Scientist: How does an antibody grip a surface where greasy side chains sit beside lysine, arginine and glutamate? That is the problem at this site on a MarR family winged helix-turn-helix transcriptional regulator from Pseudomonadota.

The target is: MPNQNRTPTRREVGQQLSFALYSAANRMARLHKPLLEPFGLTFPQYLVMLELFSAAPRAVGDLGTKLGMDTGTITPLLKRLELLGVATRTRDRTDERRVLVALSATGEALRHELWG

The starting antibody Fv is: VH: EVQLQESGPSLVKPSQTLSLTCSVTGDSDIKNFISWIRKFPGNKLEYMGYIVFRDRTKYHPSLKSRISITRDTSKNQHYLQLSSVTTEDTATYYCANLDLDYWGEGTLVTVSA VL: DIVLTQSPATLSVTPGDSVSLSCRASQSIDSDLHWYQQKSHESPRLLIKYASNLVSGIPSRFSGSGSGTDFTLSINSVETEDFGMYFCQQDDGTPFTFGGGTKLEIK

Here is the predicted structure of the unmutated complex.
């Protein structure tokens, strides 16, 4: 019989941590669904809104870095926020390779509902 | 699974108001936010507008004076009204979700005297 | 308005041929270009999101490429069920617009 009392290896601990983080992230998303559903926001989109409440305007690249998202992941999230009318994206006048994200008046009005 | 179904009259006289209903079934978060699209004879597609939370709407600029998109979330229904129609409004009308990956079957509306 | 110009207007092919359909935007729309198929008496069916992302359930013979202003939908080895209309659509700027379509028909 394998030794059932052995200390877990670093790989075994890492695998258990990965599963725990995955489960916790899913539970956090479910917990927020009643708050977000009336606005049509997913949990990642909610996190983007929170970052924009904290500091806007932001370059898309900087926002992605802060949230741990590459361009292919964050761009669709931002386009949904624009579709909902809560955010805008504009080219940076000083560097047209950069896109700046800001809250619209509608998005700012959600601050107390989403942070409260 | 999400299903969308357009309904309403197939014939409307010029100067009247075209009124269509989109009924949404299925367990999905898309049921509250709907787009309307129409396809003219000759295969030209036009995105007409959409409705999102708190009944916020966005309309195609050329339709803004004549279009109304509304909803009744308790019935899972969305409504399109287009006033002062002309024969140029003859088209197949679709409702779809915001991402345009679920479409209704479409309903042909003919505007004729 | 952002104009999407599709070419050719009609493409006549034999099943088994490989084809490419073009969509050109009047200004850069980055990768915000989506491709739809519409067969006779059917609703539009989404094939490709964001220029190159194949939608789940769409056959792998379909692929998309491009960014900026020039986009291509490719069908490798056309099958008989592929004949119909193909539309590109952009959601980079309002109003959202569709291309004029390419009719894919049997030769």
């Amino acid at each position: 019989m394998p030794n059932q009392n052995r200390t877990p290896t670093r790989r075994e601990v890492g695998q258990q941590l990965s599963f725990a983080l995955y489960s916790a992230a899913n539970r956090m998303a479910r917990l927020h669904k009643p708050l977000l559903e009336p606005f049509g926001l997913t949990f990642p989109q909610y996190l983007v809104m929170l970052e924009l409440f904290s500091a806007a305007p932001r370059a898309v690249g900087d926002l992605g870095t802060k949230l741990g998202m590459d361009t292919g992941t964050i761009t669709p999230l931002l386009k949904r926020l624009e579709l909902l009318g809560v955010a805008t994206r504009t080219r940076d006048r000083t560097d047209e390779r950069r896109v700046l994200v800001a809250l619209s008046a509608t998005g700012e009005a959600l601050r107390h509902e989403l942070w409260g | 699974e999400v299903q969308l179904q357009e309904s309403g009259p197939s014939l409307v006289k010029p100067s009247q108001t075209l009124s269509l209903t989109c009924s949404v079934t299925g367990d999905s978060d898309i049921k509250n936010f709907i787009s309307w699209i129409r396809k003219f004879p000759g295969n030209k597609l036009e995105y007409m507008g959409y409705i999102v939370f708190r009944d916020r709407t966005k309309y195609h600029p050329s339709l803004k004076s004549r279009i109304s998109i509304t909803r009744d979330t308790s019935k899972n229904q969305h409504y399109l009204q287009l006033s002062s129609v002309t024969t140029e409004d003859t088209a197949t009308y679709y409702c779809a979700n915001l991402d345009l990956d679920y479409w209704g079957e479409g309903t042909l509306v003919t505007v004729s005297a | 308005d952002i104009v999407l110009t599709q070419s050719p207007a009609t493409l006549s092919v034999t099943p088994g041929d490989s084809v490419s359909l073009s969509c050109r935007a009047s200004q850069s729309i980055d990768s915000d270009l989506h491709w739809y198929q519409q067969k006779s008496h059917e609703s539009p069916r989404l094939l490709i999101k964001y220029a190159s992302n194949l939608v789940s359930g769409i056959p792998s013979r379909f692929s998309g490429s491009g960014s900026g202003t020039d986009f291509t939908l490719s069908i490798n080895s056309v099958e008989t069920e592929d004949f119909g209309m193909y539309f590109c659509q952009q959601d980079d700027g309002t109003p959202f617009t569709f291309g004029g379509g390419t009719k894919l028909e049997i030769k």

Colleague: Every structure and outcome here comes from computation, with nothing measured. Numbering is sequential along each chain. Antibody residues are marked heavy or light, and the rest are the target's.

Scientist: Heavy F53 in CDR-H2 rests against F39, L84, V86, T106 and L110, while light Y50 touches P76. Does heavy F53K + light Y50N raise binding?

Colleague: It doesn't; predicted binding falls sharply, and no reliable pose emerges. Lysine probably suits that hydrophobic patch poorly, though either substitution could be responsible.

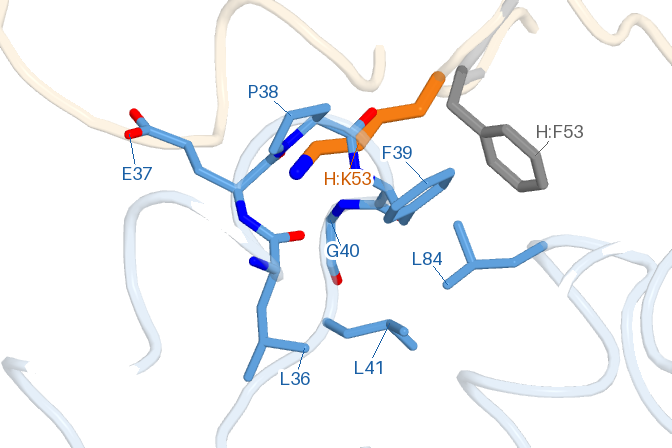
Heavy F53K is laid onto the earlier pose near F39 and L84, with the old side chain gray, the new orange and target residues blue. The close-ups each come from a single predicted structure, whose polar contacts are dashed; the text counts only contacts that most of the models share.

Scientist: Does heavy F53L alone, at that same patch, gain or lose affinity?

Colleague: It loses much of its predicted affinity, and its placement is uncertain. Hydrophobicity seems insufficient without the ring's size and shape.

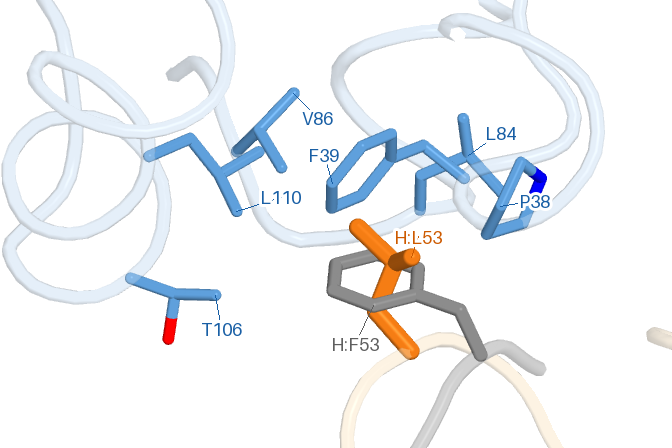
Heavy F53L is shown with F39, L84, V86 and L110.

Scientist: Heavy F33 in CDR-H1 lies against F39, G40 and L84. How does heavy F33H alter the interaction?

Colleague: The modelled interaction is enhanced, making this the best design so far. Histidine still touches G40 and L84 and hydrogen-bonds to the F39 and G40 backbone, which phenylalanine's ring cannot do. Heavy D29 also gains a salt bridge to R80. These gains plausibly outweigh lost contacts with T106.

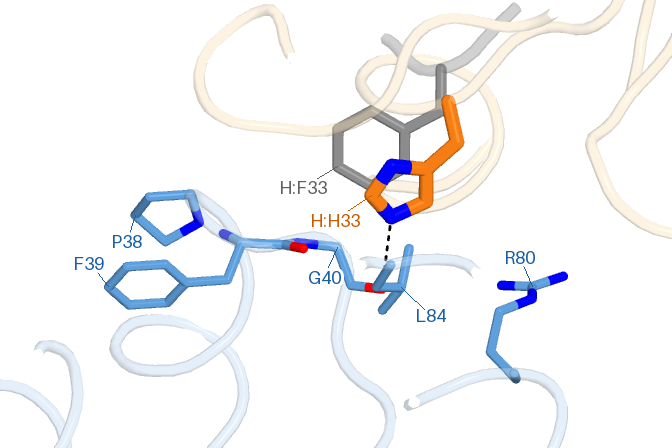
Heavy F33H is shown with F39, G40 and L84.

Scientist: Heavy H33 now holds that backbone, while heavy I30 has no steady contact. Is binding worse or better with heavy I30T + heavy H33Q?

Colleague: Worse, the prediction says. Glutamine keeps the G40 hydrogen bond but loses the F39 bond and the packing. A polar ring may matter, although this round doesn't isolate it.

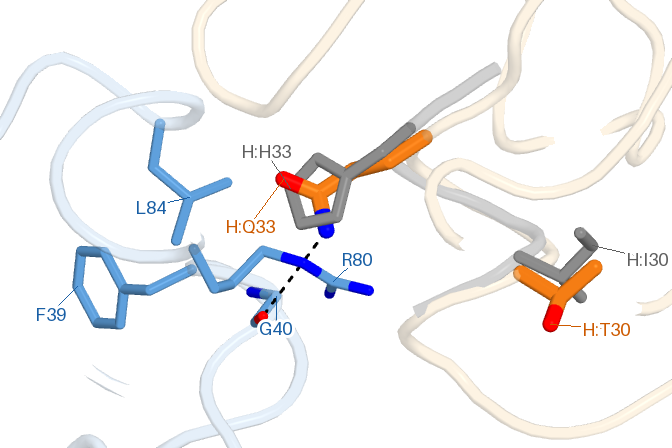
Heavy I30T + heavy H33Q is shown with F39, G40 and L84.

Scientist: Heavy R54 pairs with E113, and heavy L98 in CDR-H3 leans on R80 and L83. Does heavy R54N + heavy L98D raise binding?

Colleague: No, computed binding drops steeply, leaving no dependable pose. Removing a salt bridge and putting charge against L83 are both possible causes.

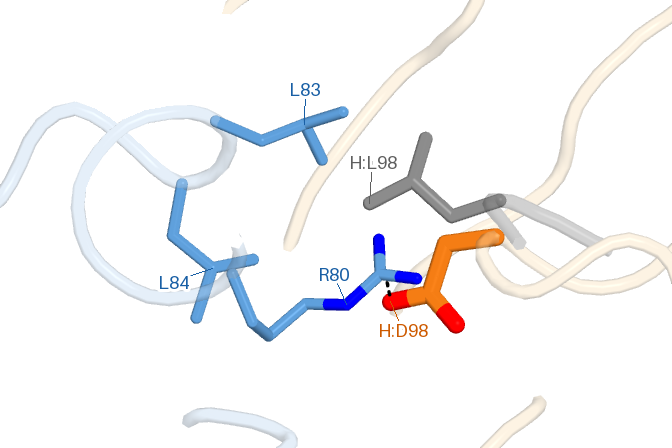
Heavy L98D is shown with R80, L83 and L84.

Scientist: Light D32 in CDR-L1 lies against K79 and forms a salt bridge with it. Does light D32N gain or lose affinity?

Colleague: Neither; predicted affinity is about unchanged, so it isn't adopted in this round. Asparagine hydrogen-bonds to K79, apparently an adequate replacement.

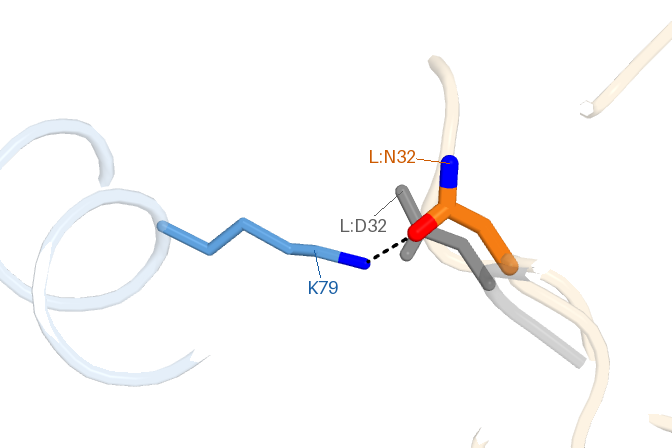
Light D32N is shown with K79.

Scientist: Heavy F53 covers the hydrophobic patch, and light D30 pairs with R91. How does heavy F53W + light D30R alter the interaction?

Colleague: The predicted interaction is diminished. Tryptophan keeps the patch and bonds to the L84 backbone, but heavy Y50 and heavy R56 lose their bonds to target backbone. Light R30 sits near K79, R89 and R91, so charge repulsion may contribute.

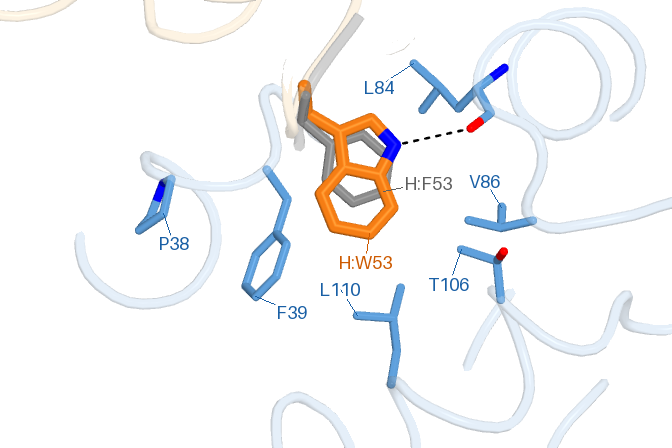
Heavy F53W is shown with F39, L84, V86 and L110.

Scientist: Heavy D99 in CDR-H3 forms a salt bridge with R80, as light D32 does with K79. Is binding worse or better with heavy D99E + light D32N?

Colleague: Better, by prediction, and both carry forward. Glutamate keeps the R80 bridge, and asparagine hydrogen-bonds to K79. Since light D32N alone is neutral, glutamate's longer reach probably helps, though its partner is unchanged.

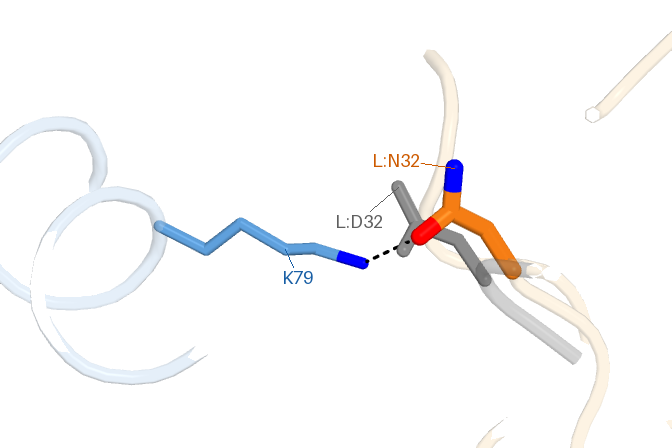
Light D32N is shown beside K79.

Scientist: Heavy R54 pairs with E113, and light D91 in CDR-L3 with K79. Does heavy R54L + light D91Y raise binding?

Colleague: It doesn't; expected binding is far lower. Leucine finds no steady partner. Tyrosine touches K79 and L83 and bonds to K79 through its backbone, while light N32 loses its bond there. The new contacts seemingly cannot replace the salt bridges.

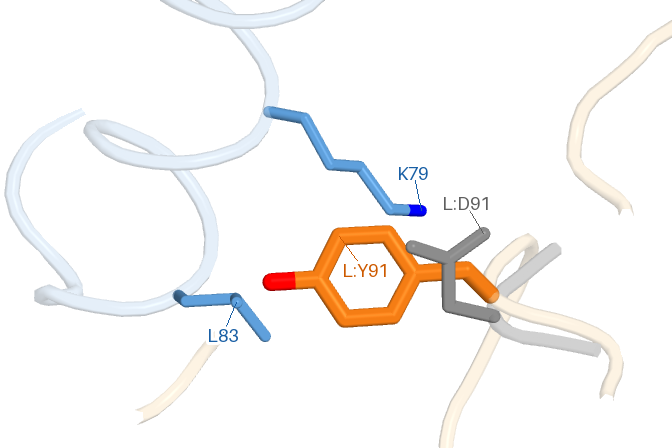
Light D91Y is shown with K79 and L83.

Scientist: Heavy R56 hydrogen-bonds to the L84 backbone, and light D30 pairs with R91. Does heavy R56P + light D30E gain or lose affinity?

Colleague: It loses predicted affinity by a wide margin. Glutamate preserves the R91 bridge, whereas proline has no lasting contact. Proline is the likelier cause, removing a hydrogen bond and perhaps distorting CDR-H2.

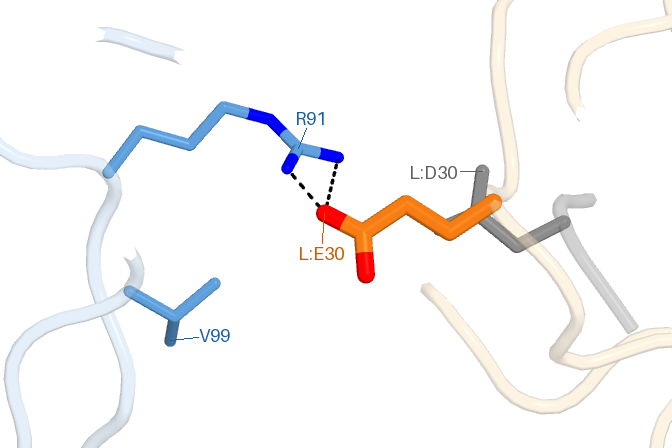
Light D30E is shown with R91 and V99.

Scientist: Heavy D29 pairs with R80, while heavy Y50 touches L83 and bonds to its backbone. How does heavy D29M + heavy Y50R alter the interaction?

Colleague: It leaves the modelled interaction essentially unaltered, and neither is kept. Arginine reproduces tyrosine's contacts. Methionine trades the salt bridge for a backbone bond to R80 and packing against G40, L41 and T42, while heavy N32 and heavy H33 lose bonds. Gains and losses may cancel.

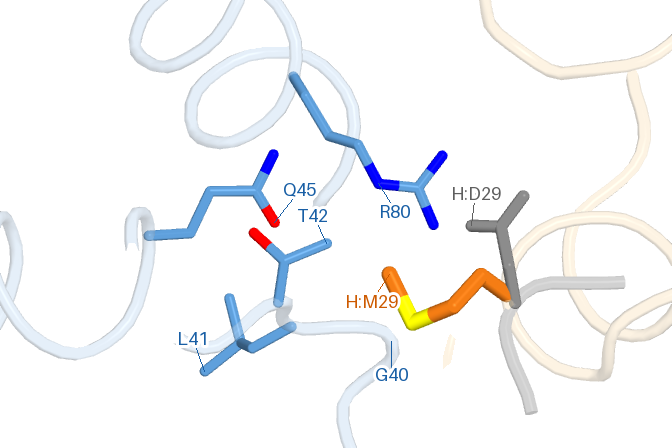
Heavy D29M is shown with G40, L41, T42 and R80.

Scientist: Heavy H33 bonds to the F39 and G40 backbone, and heavy E99 pairs with R80. Is binding worse or better with heavy H33L + heavy E99D?

Colleague: Far worse in the prediction, with no trustworthy pose. Leucine's side chain cannot hydrogen-bond and aspartate is shorter, so both earlier gains may be undone.

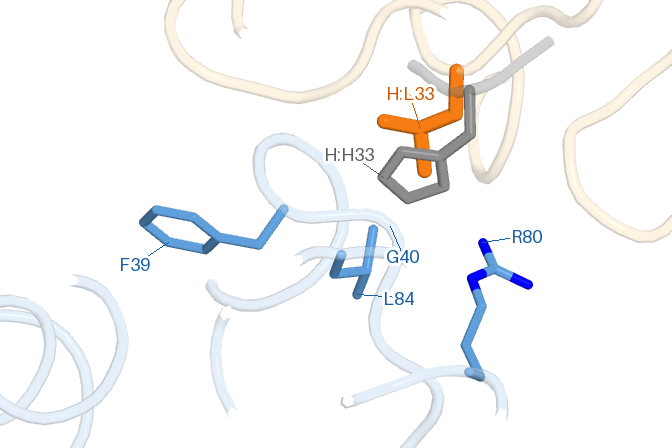
Heavy H33L is shown with F39, G40 and L84.

Scientist: Heavy S28 touches E37, and heavy R54 pairs with E113. Does heavy S28H + heavy R54N raise binding?

Colleague: It doesn't; predicted binding is flat, and the best design so far stands. Histidine still touches E37, while asparagine only grazes T106. The E113 bridge looks dispensable, which points toward heavy L98D and light D91Y in the earlier losses.

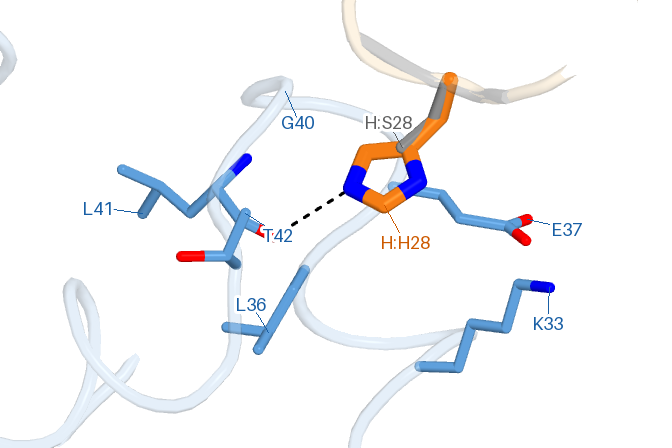
Heavy S28H is shown with L36, E37 and G40.

Scientist: Light G93 and light T94 in CDR-L3 make no consistent contact. Does light G93P + light T94L gain or lose affinity?

Colleague: It gains predicted affinity, and both carry forward. Leucine reaches L83, and light D92 gains a salt bridge to R89. Proline stays off the target but may stiffen the loop, so added packing and loop shape could both contribute.

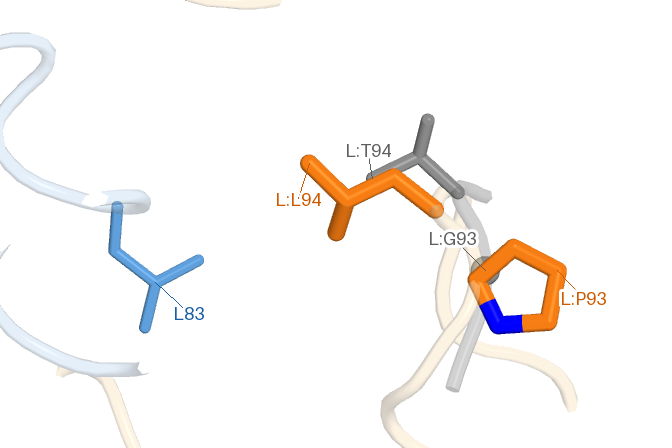
Light G93P + light T94L is shown with L83.

Scientist: Heavy K31 and light I29, each in its chain's first CDR, also lack steady contacts. How does heavy K31I + light I29V alter the interaction?

Colleague: The computed interaction stays about the same, so neither is kept. Heavy D29 trades its R80 salt bridge for other contacts, but neither new side chain engages the target, which may explain the result.

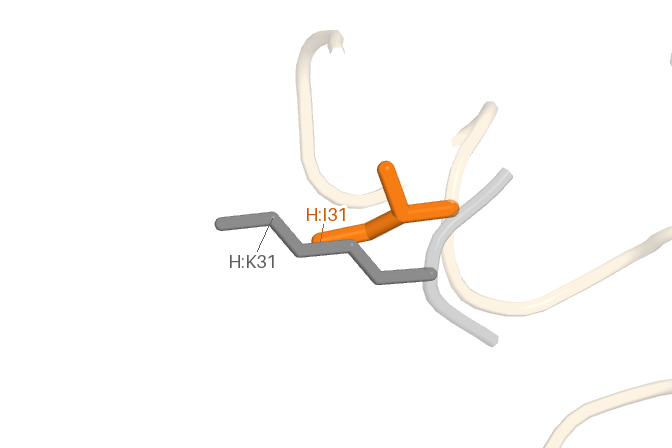
Heavy K31I is shown with no target residue close enough to draw.

Scientist: Which design is best overall?

Colleague: The one with heavy F33H + heavy D99E + light D32N + light G93P + light T94L, predicted to bind far better than the start, with a confidently modelled interface.

Its sequence is: VH: EVQLQESGPSLVKPSQTLSLTCSVTGDSDIKNHISWIRKFPGNKLEYMGYIVFRDRTKYHPSLKSRISITRDTSKNQHYLQLSSVTTEDTATYYCANLELDYWGEGTLVTVSA VL: DIVLTQSPATLSVTPGDSVSLSCRASQSIDSNLHWYQQKSHESPRLLIKYASNLVSGIPSRFSGSGSGTDFTLSINSVETEDFGMYFCQQDDPLPFTFGGGTKLEIK

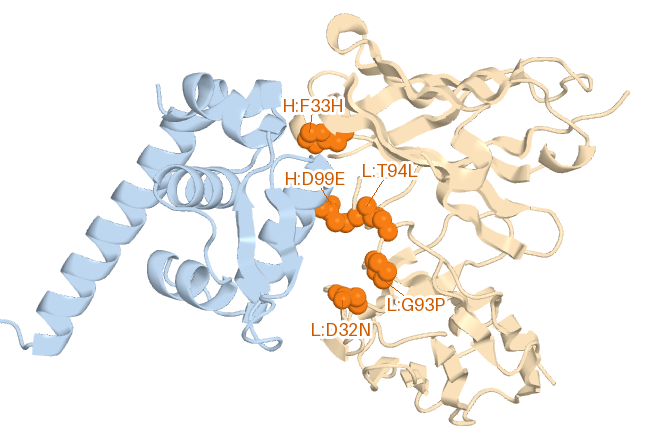
The final complex shows the target pale blue, the binder pale orange and the substituted side chains as orange spheres.

Scientist: What does this target want from a binder?

Colleague: The predictions favor a hydrophobic center: phenylalanine at heavy 53 against F39, V86 and L110, with heavy L98, light L94 and light F96 around L83. At heavy 33 they favor histidine, which both packs and bonds to backbone. Acidic side chains suit the basic residues, with heavy E99 at R80, light D91 at K79, light D92 at R89 and light D30 at R91, although a neutral amide suffices at light 32.

They disfavor leucine at heavy 53. Less certainly, because those substitutions come in pairs, they argue against charge at heavy 53 or 98, arginine at light 30, tyrosine at light 91 and proline at heavy 56.